Q: The target is a bacterial DUF6922 domain-containing protein: MAKIPKEWHQYFWEVDPQKVDTQKHAFYVLGRVLEFGDREAVRSARKIYGDRQIKELLLSTYSRGLSNQTIRRWQKVLKLKPEECKKIFSVRSKNPTWNY

The starting design is an 82-residue minibinder: QNFTKEELERKKEIFKLILEELAKKLPNVDKIFIAMNGYYLISEFLSDVEDYDEARKYLIENPEVIDKIAEEIRKEQEEQKQ

The two are predicted to dock like this:
């Protein structure tokens, strides 16, 4: 079990951060750090997970929990092609969510 | 980011409330899996909420919201089983 760094515990308030696993819960951890982490947390997460896994997060349904600002930032950082950016947009708008 | 410190603390309280209710409805599902899949649904649901007391009251008066989230989490778990 690969525990998250203690510096990241502040980003996981609804669960026991000591039970969070960097591999088993990869998208949860990565998404939380990319959304709320400071510059050093983001740099460390990028080193641990790699750009391929960040791209996979953006293309997954979990990207719906990320702000538009975070999505746009990582589209630029990863130099994603227009086709890939359209896929991310489609995923974020495709699945029904409640609206009120 | 897009949240003030105060707004984030309010979201934290609502997320904890919702996670506790989801865990009751999903007793055999890993709590972190519930948090992973509930986070994006909760974030979208509460995107314009500025008042924690009103959000809490809304969830109490509309228990089907928790049921809908729980069903989406069950559905997501089944999809990952393939």
């Amino acid at each position: 079990m690969a525990k998250i760094p203690k510096e990241w515990h502040q980003y996981f308030w609804e669960v026991d951060p000591q039970k969070v696993d960097t591999q088993k819960h990869a998208f949860y951890v990565l998404g939380r750090v990319l959304e709320f982490g400071d510059r050093e947390a983001v740099r460390s997460a990028r080193k641990i997970y790699g750009d391929r896994q960040i791209k996979e997060l953006l293309l997954s349904t979990y990207s719906r929990g990320l702000s538009n600002q975070t999505i746009r930032r990582w589209q630029k950082v990863l130099k994603l092609k227009p086709e890939e950016c359209k896929k991310i947009f489609s995923v974020r708008s495709k699945n029904p969510t409640w609206n009120y | 980011q897009n949240f003030t410190k105060e707004e984030l603390e309010r979201k934290k309280e609502i997320f904890k409330l919702i996670l506790e209710e989801l865990a009751k409805k999903l007793p055999n599902v890993d709590k972190i899996f519930i948090a992973m899949n509930g986070y994006y649904l909760i974030s979208e649901f509460l995107s314009d909420v500025e008042d924690y007391d009103e959000a809490r009251k809304y969830l109490i008066e509309n228990p089907e919201v928790i049921d809908k989230i729980a069903e989406e989490i069950r559905k997501e778990q089944e999809e990952q089983k393939q």

Where do they meet?

A: The binder's N-terminal loop and first helix lie against target Trp13, Glu14, Glu35 and Phe36. Its second helix runs past target His25, Tyr28, Arg32, Tyr62 and Arg64, and binder Phe45 and Val65 touch target Trp98. All structures and binding effects here are predictions from computer models, not measurements. Each variant is compared with the baseline, the best design so far.

Q: Does mutating binder Asn2 to Val, Ala35 to Phe and Tyr39 to Gln leave binding unchanged?

A: No, predicted binding goes down. In the baseline, Ala35 rests on target Tyr28, and Tyr39 on target Arg32 and Gly65. The variant has no reliable placement, so its contacts are unknown. A phenyl ring may crowd the alanine's spot, but any of the three could be responsible.

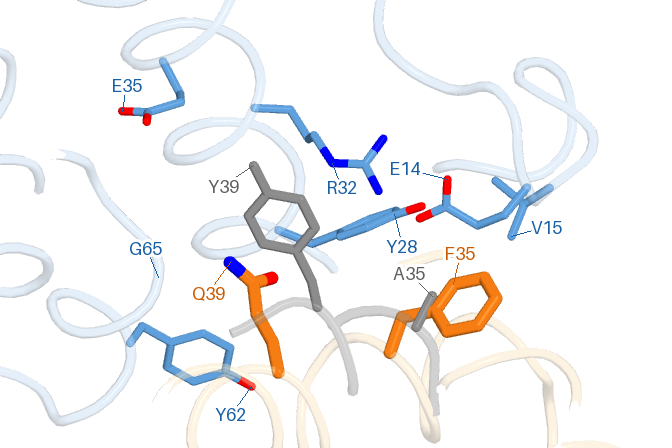
Binder Tyr39 to Gln and Ala35 to Phe near target Tyr28, Arg32 and Gly65, with old side chains gray, new ones orange and target residues blue. The close-ups each come from a single predicted structure, whose polar contacts are dashed; the text counts only contacts that most of the models share.

Q: Is Tyr39 to Asn, with Glu44 to Asn and Ile69 to Met, bad news for binding?

A: No, the prediction is neither good nor bad. Asn39 replaces ring packing with a hydrogen bond to target Arg32. Position 44 loses its salt bridge to target Arg64, while Met69 reaches target Trp98. Gains and losses may cancel, and the baseline stays.

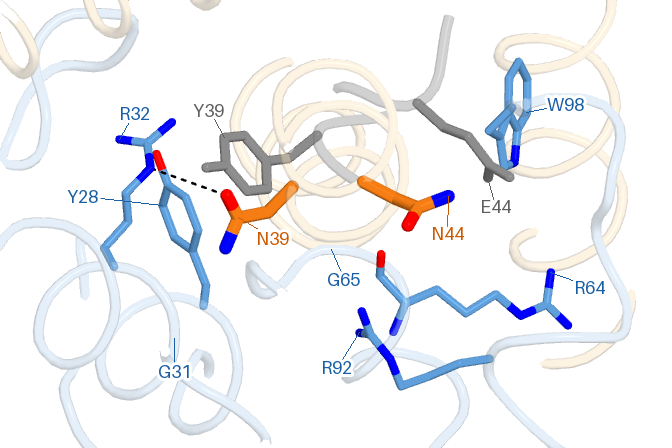
Binder Tyr39 to Asn and Glu44 to Asn, with target Arg32, Arg64 and Trp98.

Q: Verdict on Gln1 to Val, Ile32 to Val and Ala35 to Lys?

A: Strongly detrimental in the prediction, with no dependable binding arrangement. Gln1 hydrogen-bonds to the backbone of target Glu35, which a valine side chain cannot do. Ile32 nestles among target Val15, Lys19, Val20, His25 and Tyr28, so shortening it may leave a gap. Position 35 again grows, though its share is unclear.

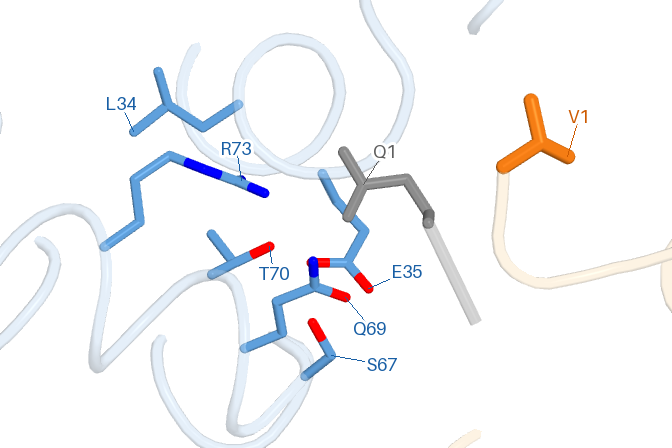
Binder Gln1 to Val near target Glu35, with the variant laid onto the earlier design's pose.

Q: Give me a call on Phe3 to Tyr: keep or cut?

A: Keep; predicted binding improves, making this the baseline. The ring, in the N-terminal loop, still lies on target Phe36, and the added hydroxyl hydrogen-bonds to target Glu35. That probably explains the gain, since a polar contact is added without sacrificing packing. Binder Lys11 and Phe15 also gain contacts, while Gln80 loses its bond to target Tyr62.

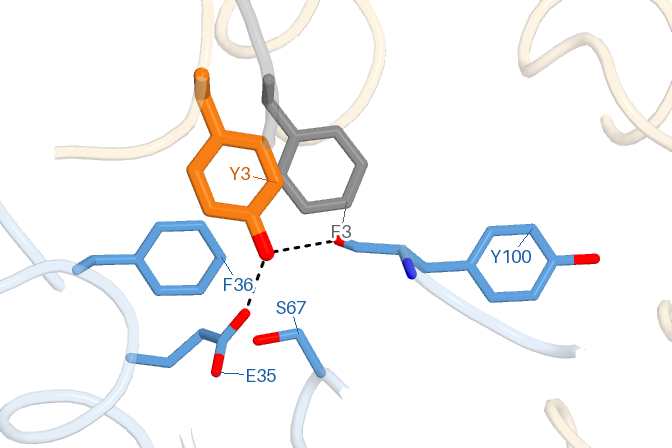
Binder Phe3 to Tyr beside target Glu35 and Phe36.

Q: Do Lys16 to Ile, Met36 to Ala, Asp48 to Ala and Gln80 to Glu leave binding where it is?

A: No, modelled binding goes up, and all four carry forward. Ile16 meets target Trp13 and Glu14 as the lysine does, but is more hydrophobic. Ala36 keeps target His25 and Tyr28 while giving up Tyr62. Ala48 grazes target Trp98 and Tyr100, and position 80 has no stable contact either way. The smaller residue at 36 may let the second helix settle differently, but no mutation earns the credit alone.

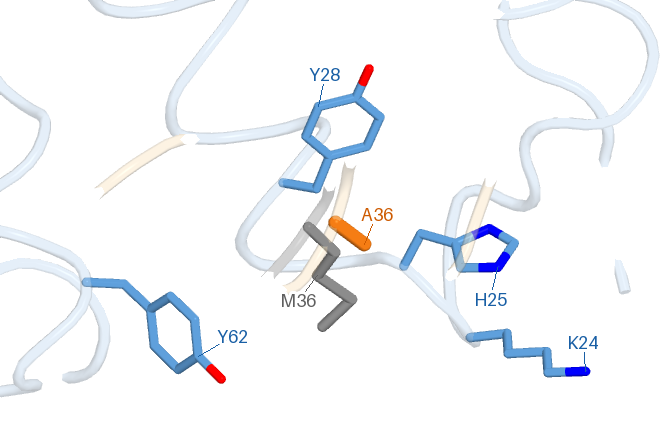
Binder Met36 to Ala, with target His25, Tyr28 and Tyr62.

Q: Are Tyr3 to Val, Leu8 to Ala, Phe15 to His and Tyr39 to Gln bad news?

A: Yes, predicted binding weakens. Val3 loses target Glu35 and Phe36, and Ala8 loses target Trp13 and Phe36. His15 shifts from target Trp13 to Glu14. Gln39 stays on target Tyr28 and gains a hydrogen bond to Arg32, apparently too little to offset uncovering the aromatic patch.

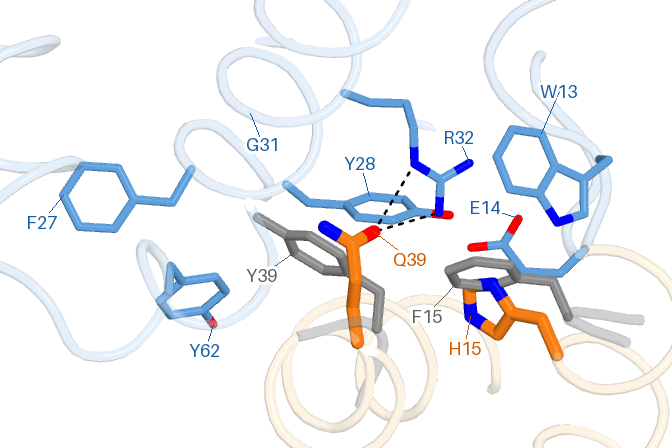
Binder Tyr39 to Gln and Phe15 to His, with target Trp13, Glu14, Tyr28 and Arg32.

Q: Verdict on Phe15 to His with Tyr58 to Phe?

A: Detrimental, as modelled. His15 still touches target Trp13 and adds a hydrogen bond to it, while position 58, in the third helix, loses hold of target Tyr100. Binder Ala36, Tyr39 and Glu44 also shed contacts, and others form, so the cause is hard to place.

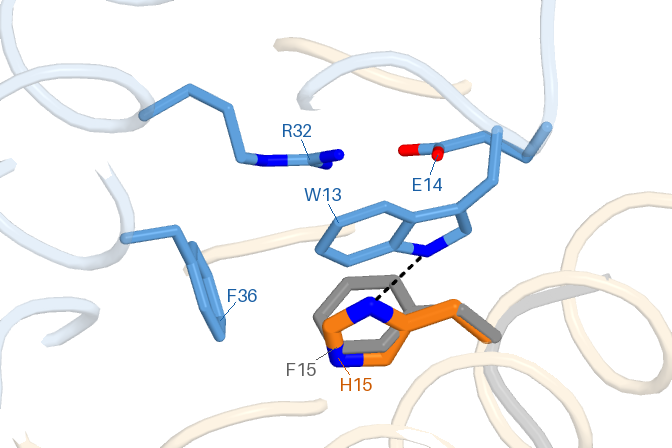
Binder Phe15 to His beside target Trp13 and Glu14.

Q: Keep or cut Asn37 to Ile, Tyr40 to Ala, Phe45 to Leu and Tyr58 to Phe?

A: Cut; predicted binding falls sharply. Ile37 touches target Tyr62 but cannot make the asparagine's hydrogen bond. Tyr40 spans target Thr61, Tyr62 and Arg64, whereas alanine reaches only Tyr62. Leu45 moves from target Trp98 to Tyr100, which Phe58 still touches. Losing two rings and a hydrogen bond along the second helix is the likely cost.

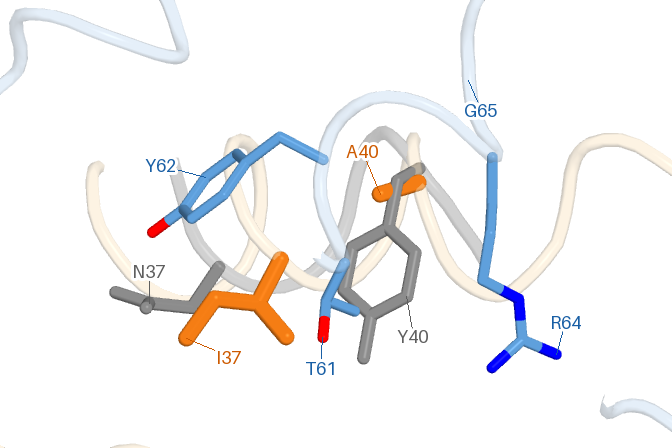
Binder Tyr40 to Ala and Asn37 to Ile, with target Thr61, Tyr62 and Arg64.

Q: Is binding unchanged by Leu8 to Phe, Ile32 to Asn and Ala48 to Gly?

A: No, it is predicted to drop. Phe8 keeps target Trp13 and Phe36, and position 48 has little contact either way. Asn32 retains target Val15 but loses Lys19 and His25, suggesting that this niche prefers a larger nonpolar side chain. Glycine may also loosen the second helix.

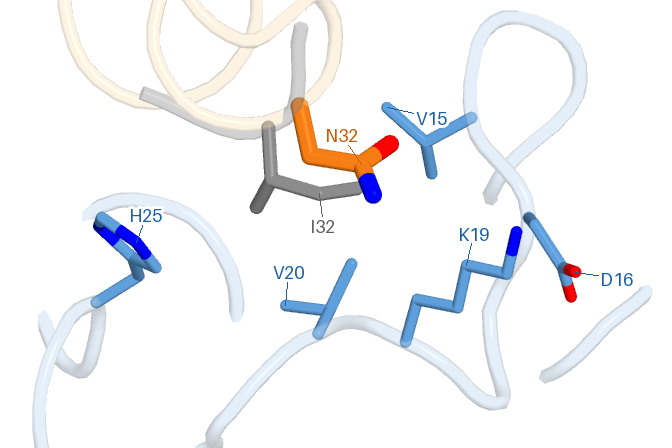
Binder Ile32 to Asn among target Val15, Lys19 and His25.

Q: Would Lys11 to Arg, Lys12 to Phe, Glu54 to Arg and Tyr58 to Asn be bad news?

A: Yes, predicted binding is much worse, and no convincing complex emerges. In the baseline, the lysines lie on target Phe36 and Trp13 respectively, Glu54 hydrogen-bonds to target Tyr100, and Tyr58 leans on that same ring. Two separate patches are altered at once, and either could matter.

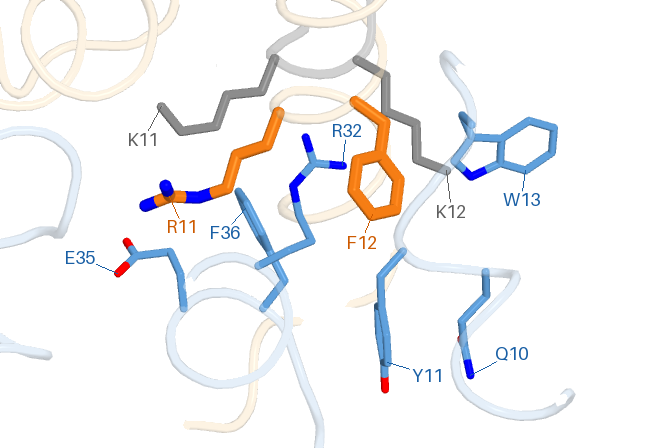
Binder Lys12 to Phe and Lys11 to Arg near target Trp13 and Phe36.

Q: Verdict on Gln1 to Asn, Tyr39 to Asp and Tyr58 to Phe?

A: Beneficial in the prediction, so this becomes the baseline. Asp39 gives up a hydrogen bond to the backbone of target Phe27, keeps touching Tyr28 and forms a salt bridge with Arg32, despite the like charge of target Glu14 nearby. Position 1 still only brushes target Phe36, and Phe58 stays on target Tyr100. Binder Asn2 gains a hydrogen bond to target Ser67. The charge pairing, which neither Asn nor Gln at 39 offers, is a plausible cause but is not isolated.

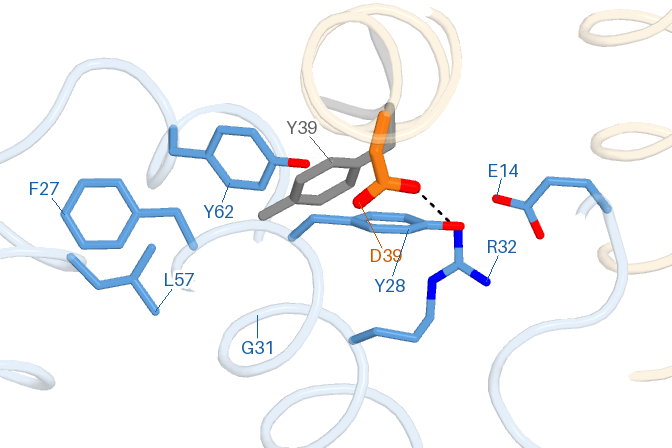
Binder Tyr39 to Asp, with target Glu14, Tyr28 and Arg32.

Q: Your call on Lys31 to Tyr, Ala35 to Arg and Phe58 to Tyr?

A: Cut; expected binding worsens greatly, with no trustworthy placement. Lys31 only skims target Glu14 and Val15, and tyrosine at 58 is tolerated in earlier baselines. Suspicion falls on position 35, facing target Tyr28: Phe, Lys and Arg there each accompany the loss of a clear complex. Space is probably tight, though other mutations are always present.

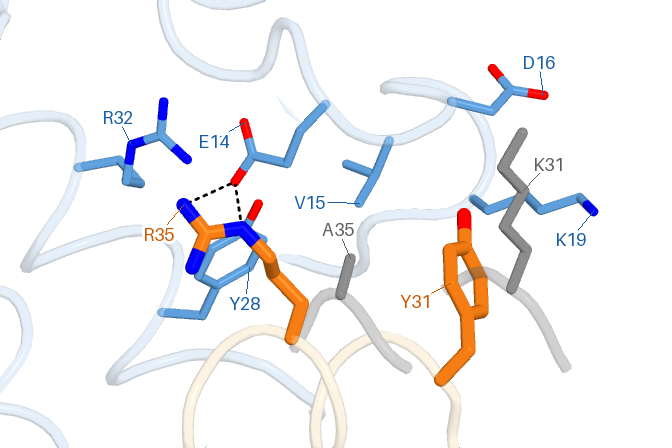
Binder Ala35 to Arg and Lys31 to Tyr near target Glu14, Val15 and Tyr28.

Q: Do Lys11 to Ala and Tyr40 to Ala leave binding unchanged?

A: No, computed binding goes down. Ala11 no longer reaches target Phe36, and Ala40 keeps target Tyr62 but loses Thr61. Binder Asn2 also loses hydrogen bonds to target Ser67 and Thr70. Both truncations remove packing surface, so either may contribute.

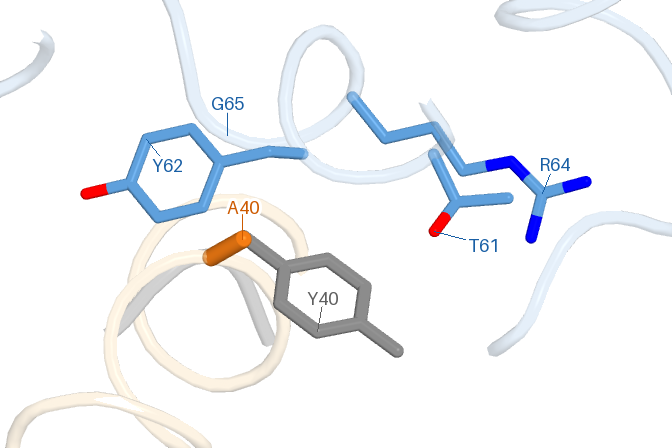
Binder Tyr40 to Ala beside target Thr61 and Tyr62.

Q: Is Lys11 to Met with Ser43 to Met bad news?

A: No, the prediction is good news, and both join the baseline. Met11 touches target Trp13 as well as Phe36, and Met43 adds target Phe36 to the serine's contact with Gly65. Flexible nonpolar chains from two helices now cover these rings, which probably outweighs binder Leu8 slipping off target Trp13 and Ala35 off target Tyr28.

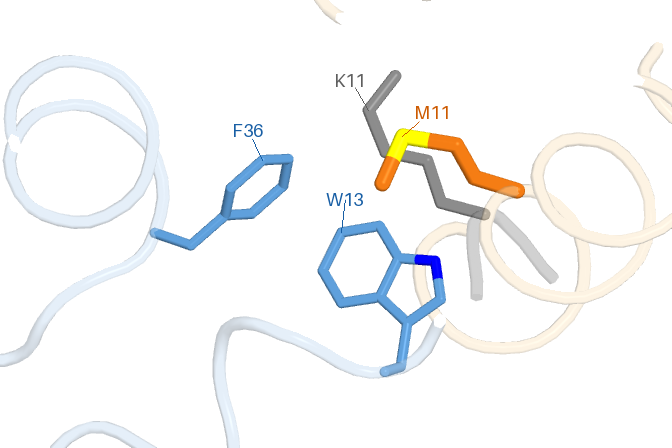
Binder Lys11 to Met against target Trp13 and Phe36.

Q: Verdict on Glu44 to Ala?

A: Neutral in the prediction, so Glu44 stays. Alanine gives up the salt bridge to target Arg64 and a hydrogen bond to Trp98, yet still touches Arg64, and its backbone bonds to target Tyr100. As with Asn44, the bridge seems dispensable, perhaps because water competes for it or new contacts compensate.

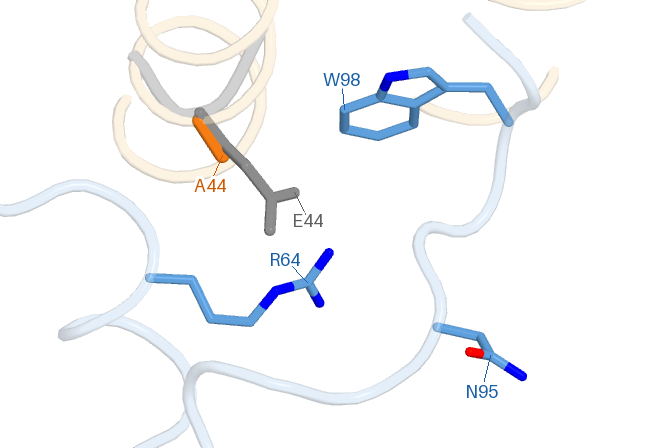
Binder Glu44 to Ala near target Arg64 and Trp98.

Q: Keep, cut or indifferent on Phe15 to His, Val49 to Thr and Gln77 to Val?

A: Indifferent; predicted binding is flat, and the baseline stands. His15 trades contact with target Glu14 for a hydrogen bond to Trp13, which it still lies against. Thr49 just grazes target Tyr100, and position 77 makes no lasting contact. Histidine at 15 thus looks tolerable here, though it appears in no improved variant.

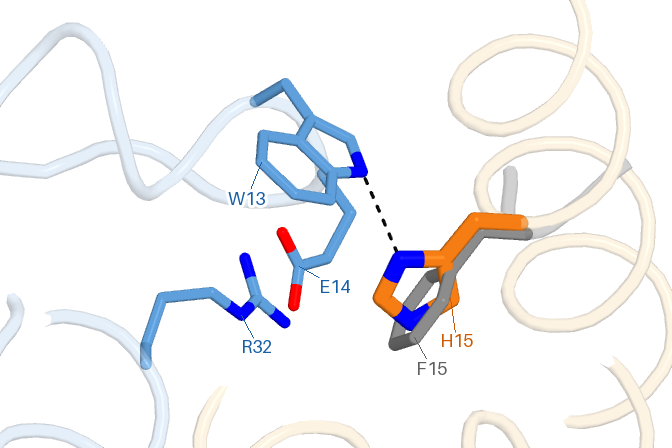
Binder Phe15 to His, with target Trp13, Glu14 and Arg32.

Q: Which design is best overall?

A: The baseline that gains Met11 and Met43, which is predicted to bind far better than the start and has a confidently modelled interface: NNYTKEELERMKEIFILILEELAKKLPNVDKIFIAANGDYLIMEFLSAVEDYDEARKFLIENPEVIDKIAEEIRKEQEEEKQ

It also carries Asn1, Tyr3, Ile16, Ala36, Asp39, Ala48, Phe58 and Glu80.

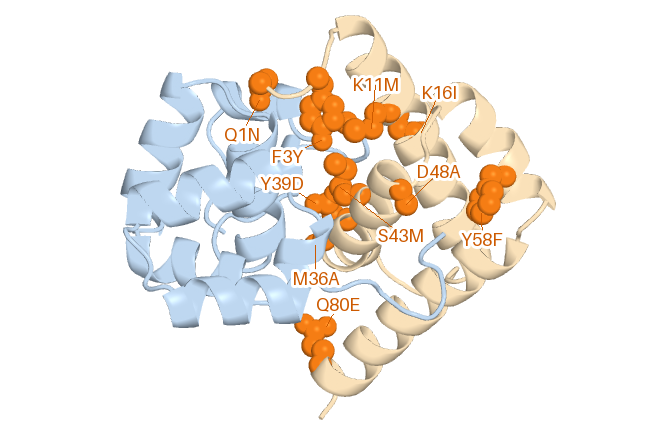
The final complex, with the target pale blue, the binder pale orange and side chains that differ from the start as orange spheres.

Q: What does this target want from a binder?

A: The predictions favor nonpolar cover over target Trp13 and Phe36, supplied by binder Leu8, Met11, Phe15, Ile16 and Met43. Binder Tyr3 adds a hydroxyl for target Glu35, the only gain traced to a single mutation.

Along the second helix, they favor isoleucine at 32 against target Val15, Lys19 and His25, small residues at 35 and 36, an acid at 39 for target Arg32, and a large ring at 40 across target Thr61, Tyr62 and Arg64. Target Trp98 is covered by binder Leu41, Phe45, Val65 and Ile69, and target Tyr100 by a ring at 58. The charge at binder position 44 appears optional.

They argue against bulk at binder position 35, a shorter or polar residue at 32, and trimming the side chains at 3, 8, 11 or 40, although each of these warnings rests on mutations made in combination.